User: The target is a bacterial translation initiation factor, or one domain of it: MVRVGLESKGRGGKKVSVITGLPLSDTEFDTLTTKLKRTCGTGGTHKDGQIEIQGDHREKLMAELQKLGYKPKKTGG

The starting binder is a nanobody: DVQLVESGGGSVQAGGSLRLSCAASGRTSSIKVMAWFRQAPGKEREFVVAIRLFFKSASYADSVKGRFTISVDNAKDTVYLQMNSLKPEDTAVYYCAASKLIYLTGQIFDYWGLGTQVTVSS

In silico complex, binder last:
Amino acid sequence: MVRVGLESKGRGGKKVSVITGLPLSDTEFDTLTTKLKRTCGTGGTHKDGQIEIQGDHREKLMAELQKLGYKPKKTGG
Amino acid sequence: DVQLVESGGGSVQAGGSLRLSCAASGRTSSIKVMAWFRQAPGKEREFVVAIRLFFKSASYADSVKGRFTISVDNAKDTVYLQMNSLKPEDTAVYYCAASKLIYLTGQIFDYWGLGTQVTVSS
């Protein structure tokens, strides 16, 4: 199940949107992360099967993942 | 709605090559995955290859790896299956299929073509 959540990271509690449950190859993670960073206009990375996008962009991320053919579930917040 | 039309089937000798095409028409922007399946007489339909259009990444059945190659022309909403080093066991009706969802396994395909016959003689 693809999930879109929100976390606070130790840099003064800065918000990070986190996408989990994506069974992708490393190359596919690169492609999707680049697309999502552009959609949200911010920085991000992927590691250990998760994508992190700086800030709370969960609504944009939900919409984009649905457009790509996933059935994501929003968590947290 | 979406229609899928296969072409390029035919008869060849073992070791030969064929190139199949599947042209999609209609509401093609909804398509996220395109795939080929095949069915030999008396056997269940089996997966051959799928490609996820956004990633341009393909997954092949073990029985065809190294011999078959899928490719996509996004401008024409068409996928191709290049079949090399054909064997008699590749004889089947080949079906094009498409899905609106981008699941990895157990995926149900929403649209199917009518199929094109491939016959490989020894």

How does it sit on the target?

Expert: Numbering runs sequentially along each chain, with no antibody scheme. In CDR2, Phe54 and Phe55 lie against a helical surface around the target's Thr31 and Leu32, while Arg52 and Ser57 engage its Glu28. Lys32 of CDR1 and Leu101 and Ile102 of CDR3 meet the target from Lys67 to Lys71, where a helix runs into a loop. All structures and binding outcomes here are computed predictions, not measurements. Each round is compared with the baseline, the best design so far.

User: The binder's Phe55 rests on the target's Leu24, Glu28, Thr31 and Leu32. Should Phe55Arg be avoided?

Expert: Yes, predicted binding drops sharply, and no reliable pose emerges. Arginine could in principle pair with Glu28, but a flexible, charged chain probably covers the two leucines poorly.

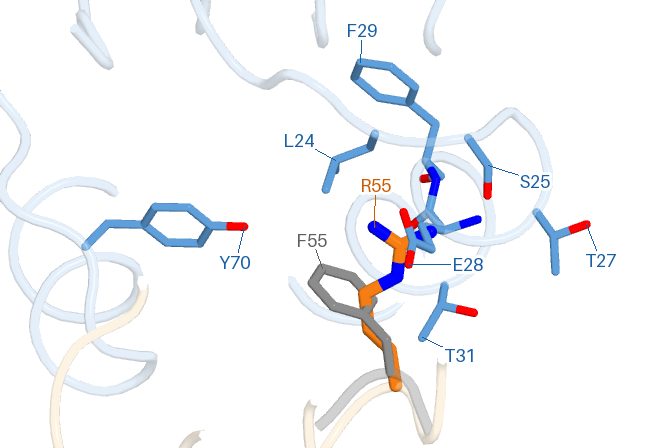
Phe55Arg overlaid on the baseline pose near the target's Leu24, Glu28 and Thr31, with the old side chain gray, the new one orange and target residues blue. In every panel, a dashed line is a polar contact in that particular model; some don't hold up in repeat predictions, and the text doesn't count them.

User: Categorise Phe55Leu, at the same spot: affinity-enhancing, affinity-reducing or affinity-neutral.

Expert: Strongly affinity-reducing in the prediction, with no settled placement. Leucine is hydrophobic too, so the patch seems to need the ring's size or flatness as well.

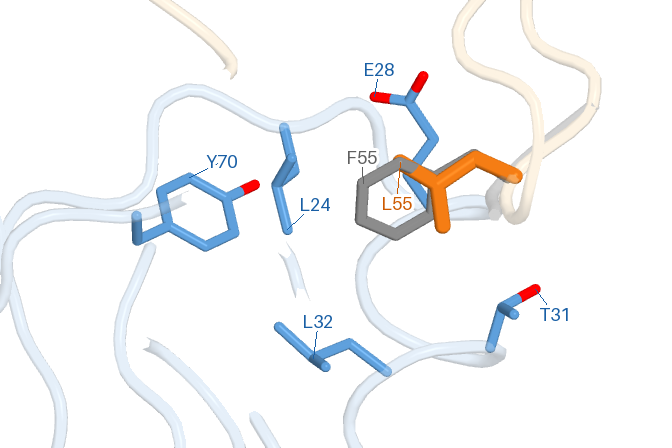
Phe55Leu overlaid on the baseline pose, with the target's Leu24, Thr31 and Leu32.

User: What happens to binding in the Phe55Ala variant?

Expert: It is predicted to fall steeply, and the docking becomes uncertain. A methyl group presumably leaves bare most of the surface the ring covers.

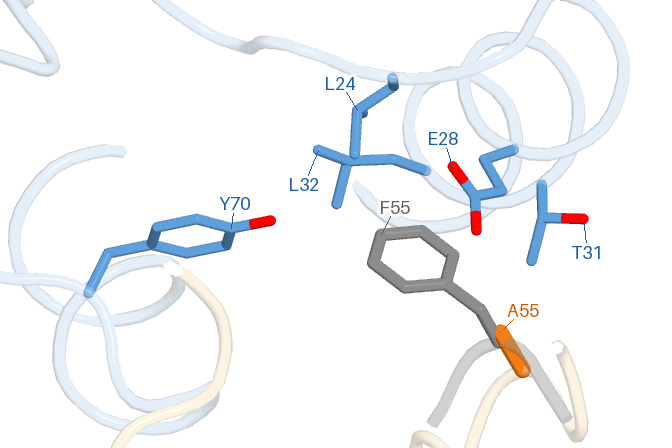
Phe55Ala superimposed on the baseline pose, near the target's Leu24 and Leu32.

User: After Phe55Asp, how well does this binder bind?

Expert: Far less well than the baseline, by prediction, and without a trustworthy pose. Besides removing the ring, it would put a negative charge near the target's Glu28.

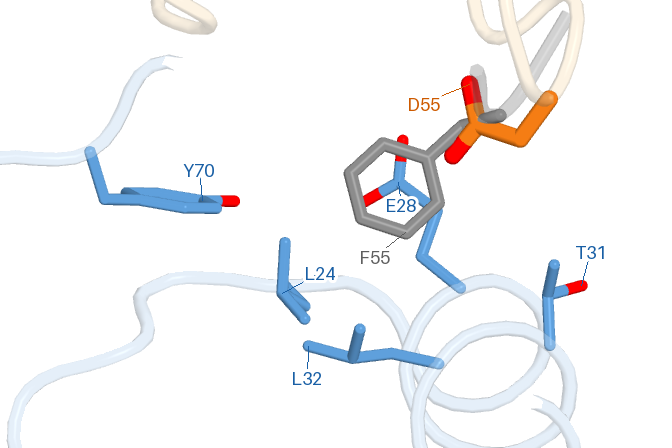
Phe55Asp laid over the baseline pose, with the target's Glu28, Thr31 and Leu32.

User: The neighbouring Phe54 touches the target's Thr31, Leu32, Lys35 and Leu68. Would you expect Phe54Leu to destabilise the complex?

Expert: Yes, the modelled complex is greatly destabilised and has no clear arrangement. The ring bridges two helical stretches of the target, a gap leucine may be too small to fill.

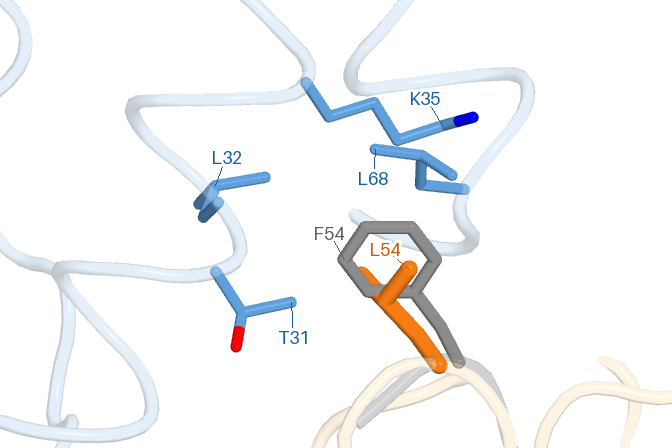
Phe54Leu with the target's Thr31, Leu32, Lys35 and Leu68.

User: Is the Phe54Lys variant predicted to bind more strongly?

Expert: No, it is predicted to bind much more weakly, and cannot be placed with confidence. Lysine likely packs poorly against the leucines and may repel the target's Lys35.

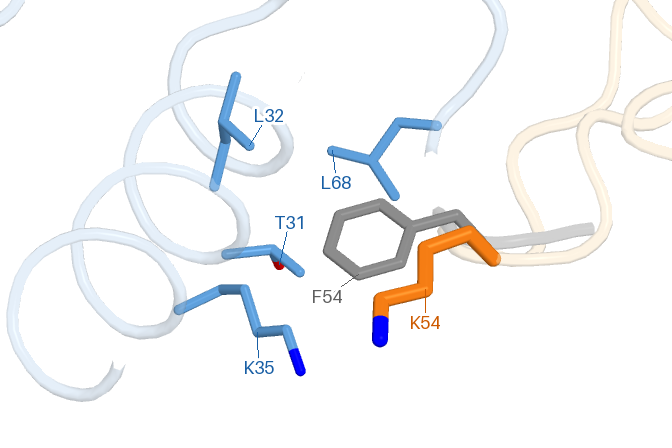
Phe54Lys overlaid on the baseline pose, near the target's Leu32, Lys35 and Leu68.

User: In CDR3, Lys100 grazes the target's Gly69 and Leu104 has no lasting contact. Should Lys100Arg with Leu104Gln be avoided?

Expert: No, the pair boosts predicted binding and becomes the baseline. Arg100 still only brushes Gly69, while Gln104 reaches the target's Val2 and Pro23. That added contact may help, but neither substitution is tested alone.

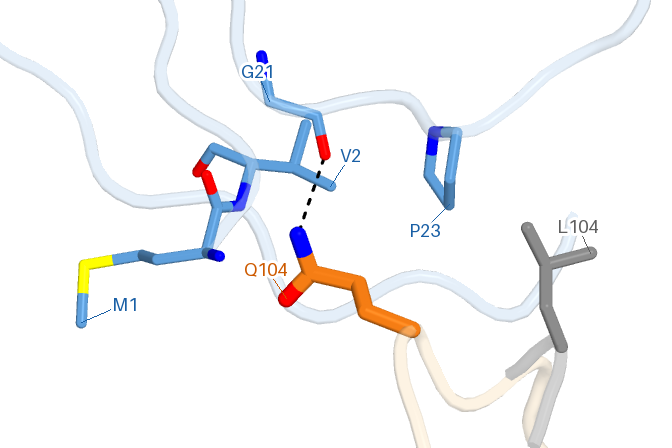
Leu104Gln near the target's Val2 and Pro23, with the old binder laid onto the new pose.

User: The binder's Leu101 leans on the target's Lys71, and Gln104 on Val2 and Pro23. How would you categorise Leu101Gly with Gln104Trp?

Expert: As heavily affinity-reducing in the model. Gly101 only skims the target's Gly69, Trp104 finds no stable partner, and the binder's Ile102 loses its backbone hydrogen bond to Gly69. Glycine may loosen the loop, though tryptophan could share the blame.

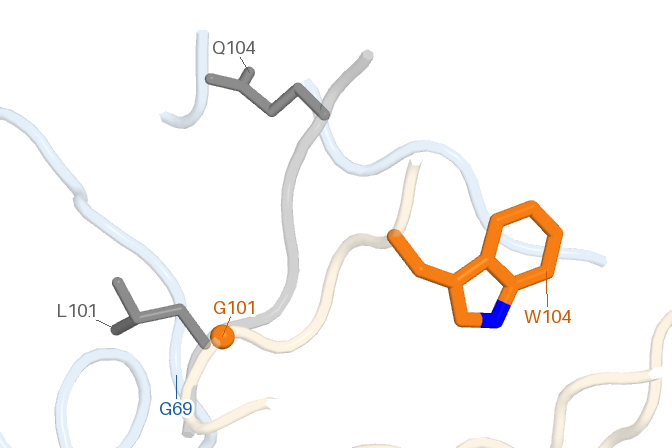
Gln104Trp and Leu101Gly near the target's Gly69, with the old binder laid onto the new pose.

User: What happens to binding if Leu101Asp alone replaces that leucine beside Lys71?

Expert: The prediction is that it goes down. Asp101 forms no salt bridge with Lys71, or any lasting contact. The binder's Tyr103 gains the target's Tyr70, but Ile102 loses its backbone bond, Lys32 leaves the target's Gly69, and Phe55 leaves its Leu32. Leucine's packing on the lysine's hydrocarbon stem probably steadies the wider interface.

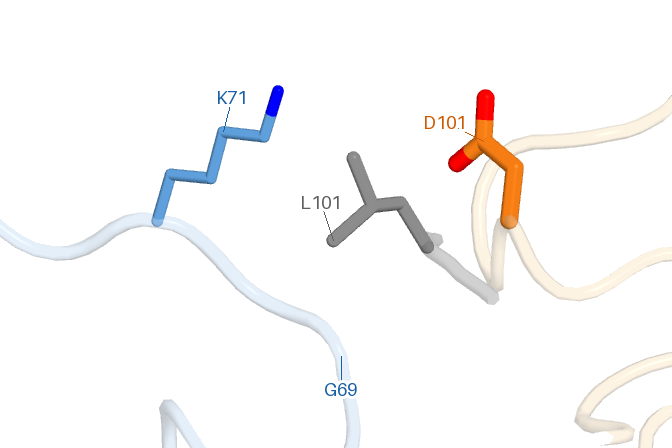
Leu101Asp with the target's Gly69 and Lys71.

User: The binder's Lys32 hydrogen-bonds to the target's Lys67 backbone and touches Leu68 and Gly69. Arg52 makes a salt bridge, and Ser57 a hydrogen bond, with the target's Glu28. After Lys32Thr, Arg52His and Ser57Asn together, how well does it bind?

Expert: Much less well, the model suggests, with no dependable pose. Disturbing both partners of Glu28 is a plausible cause, since histidine is shorter than arginine and mostly uncharged, but the three effects cannot be separated.

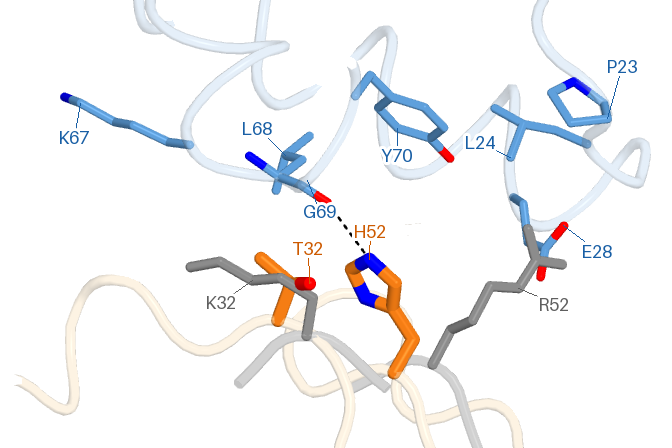
Lys32Thr and Arg52His with the target's Glu28, Lys67, Leu68 and Gly69.

User: Would you expect Lys32Pro, changing only that partner of Lys67, to destabilise the complex?

Expert: No, predicted stability stays about the same, and the baseline keeps lysine. Pro32 lacks the hydrogen bond but still lies against the target's Leu68 and Gly69, while the binder's Gln104 slips off Val2 and Pro23. The bond to Lys67 therefore looks dispensable.

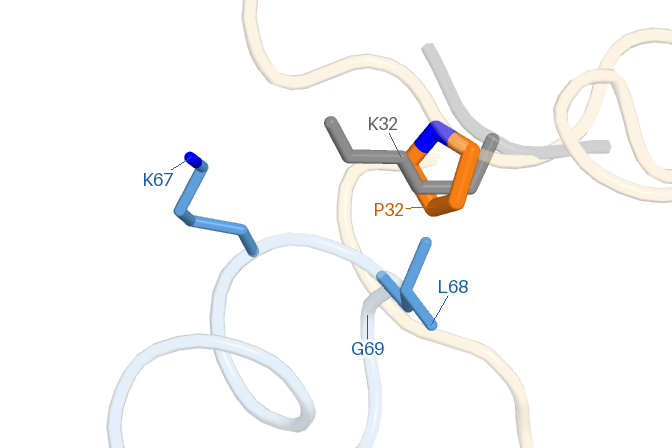
Lys32Pro with the target's Lys67, Leu68 and Gly69.

User: Back at the ring covering the target's Leu24, Glu28, Thr31 and Leu32, is the Phe55Ile variant predicted to bind more strongly?

Expert: No, far more weakly, and no convincing pose is predicted. Like leucine, isoleucine seems unable to stand in for a broad aromatic face.

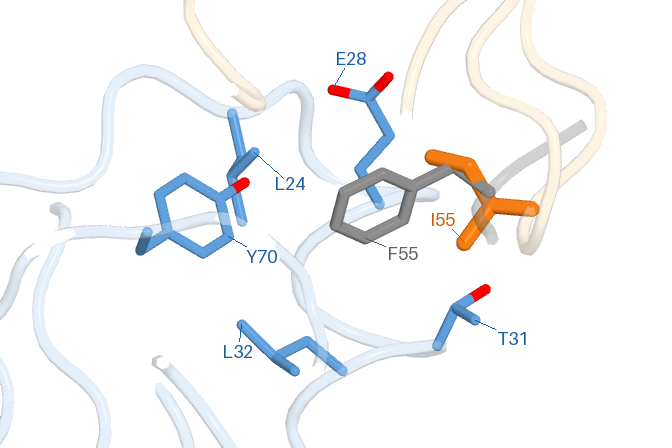
Phe55Ile superimposed on the baseline pose, with the target's Leu24, Thr31 and Leu32.

User: The binder's Ile102 shares a backbone hydrogen bond with the target's Gly69 and touches Tyr70. Should Ile102Met be avoided?

Expert: No, computed binding improves, and this becomes the baseline. Met102 keeps the bond and lies along the target's Leu68, Gly69 and Tyr70, although Gln104 loses Val2 and Pro23. A longer, unbranched hydrophobic chain probably follows this surface better.

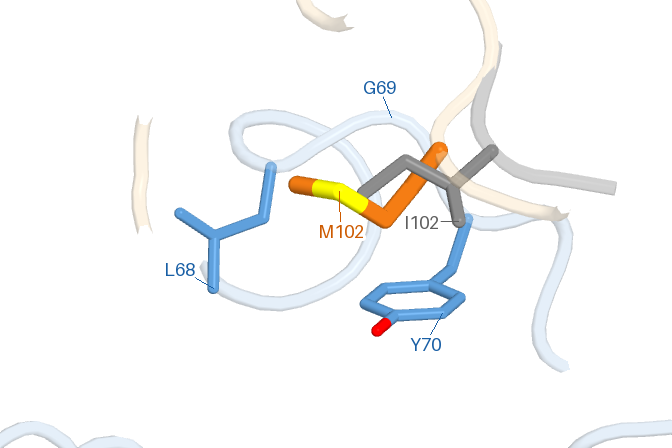
Ile102Met with the target's Leu68, Gly69 and Tyr70.

User: Tyr103, Gln107 and Ile108 in CDR3 have no regular contact with the target. Categorise Tyr103Leu, Gln107Gly and Ile108Pro together.

Expert: Affinity-enhancing in the prediction, so all three join the baseline. None of the new residues contacts the target steadily, but Gln104 returns to the target's Pro23 and hydrogen-bonds to its backbone. The trio may reshape the loop, with no way to credit any one member.

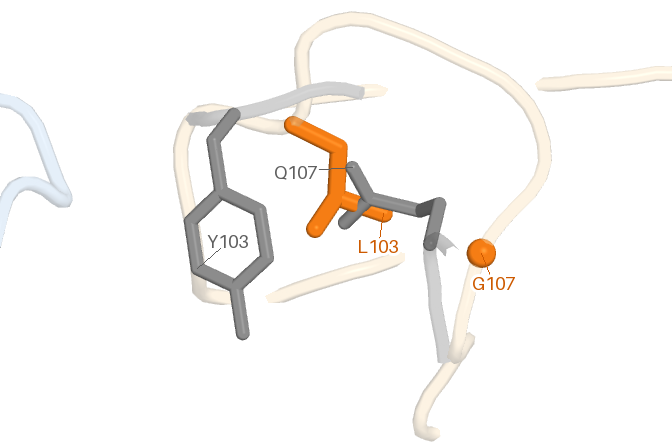
Tyr103Leu and Gln107Gly, with no target residue near enough to draw.

User: Phe54 touches the target's Thr31, Leu32, Lys35 and Leu68, Ser57 bonds to its Glu28, and Leu101 rests on its Lys71. What happens to binding with Phe54Tyr, Ser57Arg and Leu101Ile?

Expert: It is expected to go down a long way. Tyr54 keeps only Thr31 and Leu68, and Arg57 touches Glu28 with neither a hydrogen bond nor a salt bridge. Ile101 stays on Lys71, but Gln104 loses its bond to Pro23. The CDR2 losses are plausible causes, though none of these substitutions is isolated.

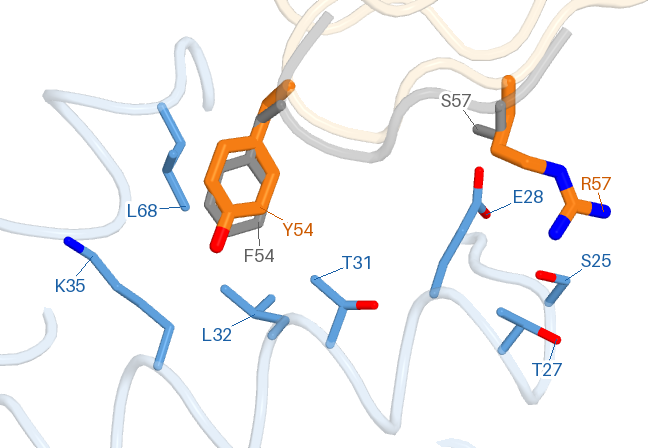
Phe54Tyr and Ser57Arg with the target's Glu28, Thr31, Leu32, Lys35 and Leu68.

User: In this baseline, Met102 lies on the target's Gly69 and Tyr70, bonded to the Gly69 backbone. After Met102Thr, how well does it bind?

Expert: Predicted binding is much weaker. Thr102 retains that bond and the Tyr70 contact, and even adds a hydrogen bond to the target's Leu68 backbone, but stops packing against Gly69. Hydrophobic coverage apparently counts for more here than an extra polar bond.

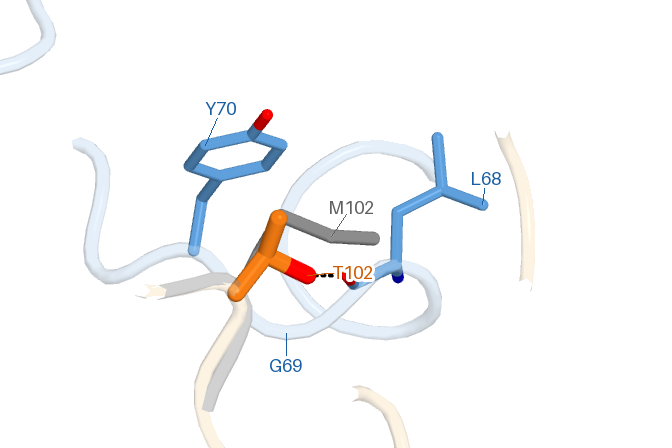
Met102Thr with the target's Leu68, Gly69 and Tyr70.

User: The binder's Lys32 and Met102 together cover the target from Lys67 to Tyr70. Would you expect Lys32Ile with Met102Trp to destabilise the complex?

Expert: Yes, severely in the model, which finds no firm pose. Tryptophan may be too bulky, or isoleucine may fit badly where proline is tolerated. Either could be responsible.

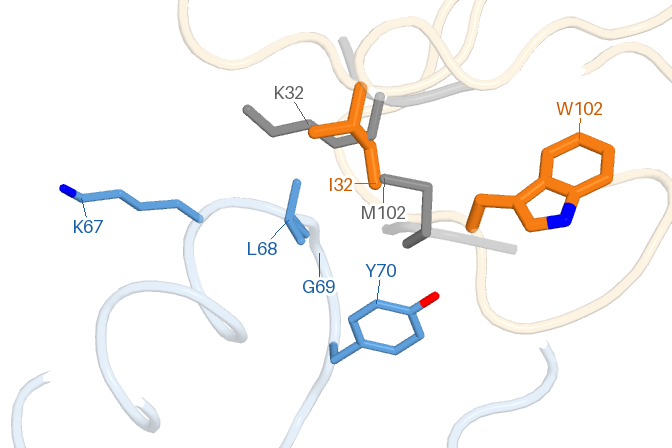
Met102Trp and Lys32Ile with the target's Lys67, Leu68, Gly69 and Tyr70.

User: Lys32 bonds to the target's Lys67, and Phe55 covers the patch around its Leu24 and Leu32. Is the variant with Lys32Arg and Phe55Ser predicted to bind more strongly?

Expert: No, it is predicted to bind far more weakly, with its position unresolved. Losing the ring is probably enough, given the other substitutions at 55, so this says little about Arg32.

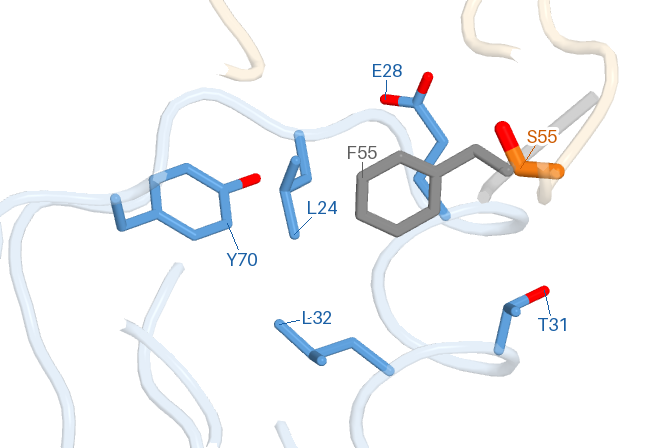
Phe55Ser overlaid on the baseline pose, with the target's Leu24, Glu28, Thr31 and Leu32.

User: Which design comes out best overall?

Expert: The one carrying Lys100Arg, Ile102Met, Tyr103Leu, Leu104Gln, Gln107Gly and Ile108Pro, all in CDR3. Its interface is confidently modelled, and its predicted binding is far better than at the start.

Its sequence is: DVQLVESGGGSVQAGGSLRLSCAASGRTSSIKVMAWFRQAPGKEREFVVAIRLFFKSASYADSVKGRFTISVDNAKDTVYLQMNSLKPEDTAVYYCAASRLMLQTGGPFDYWGLGTQVTVSS

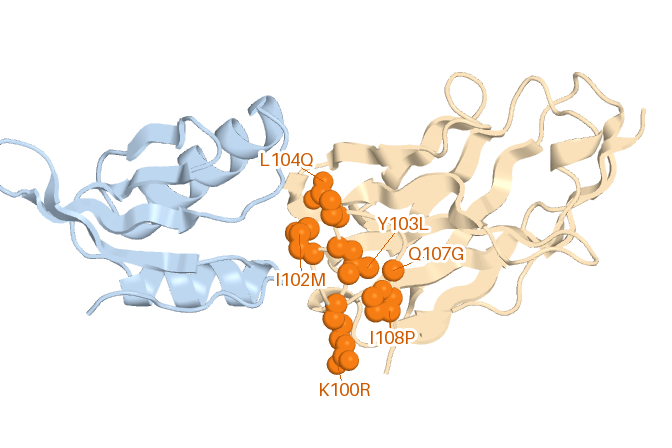
The whole final complex, with the target pale blue, the binder pale orange and side chains that differ from the start as orange spheres.

User: What does this target want from a binder?

Expert: The predictions favor phenylalanine at binder positions 54 and 55, covering the target's Leu24, Thr31, Leu32 and Leu68. They also favor keeping Arg52 and Ser57 on the target's Glu28, though these are only changed in combinations.

In CDR3, they favor leucine at 101 against the target's Lys71, and a long, flexible hydrophobic residue at 102, with methionine the best tried and its backbone bonded to the target's Gly69. Gln104 adds a contact with the target's Pro23, helped perhaps by the surrounding loop. Binder position 32 accepts lysine or proline against the target's Leu68 and Gly69.

They argue against aliphatic or charged replacements for either phenylalanine, aspartate at 101 and threonine at 102. A nearby opposite charge or an extra hydrogen bond does not appear to make up for lost hydrophobic packing.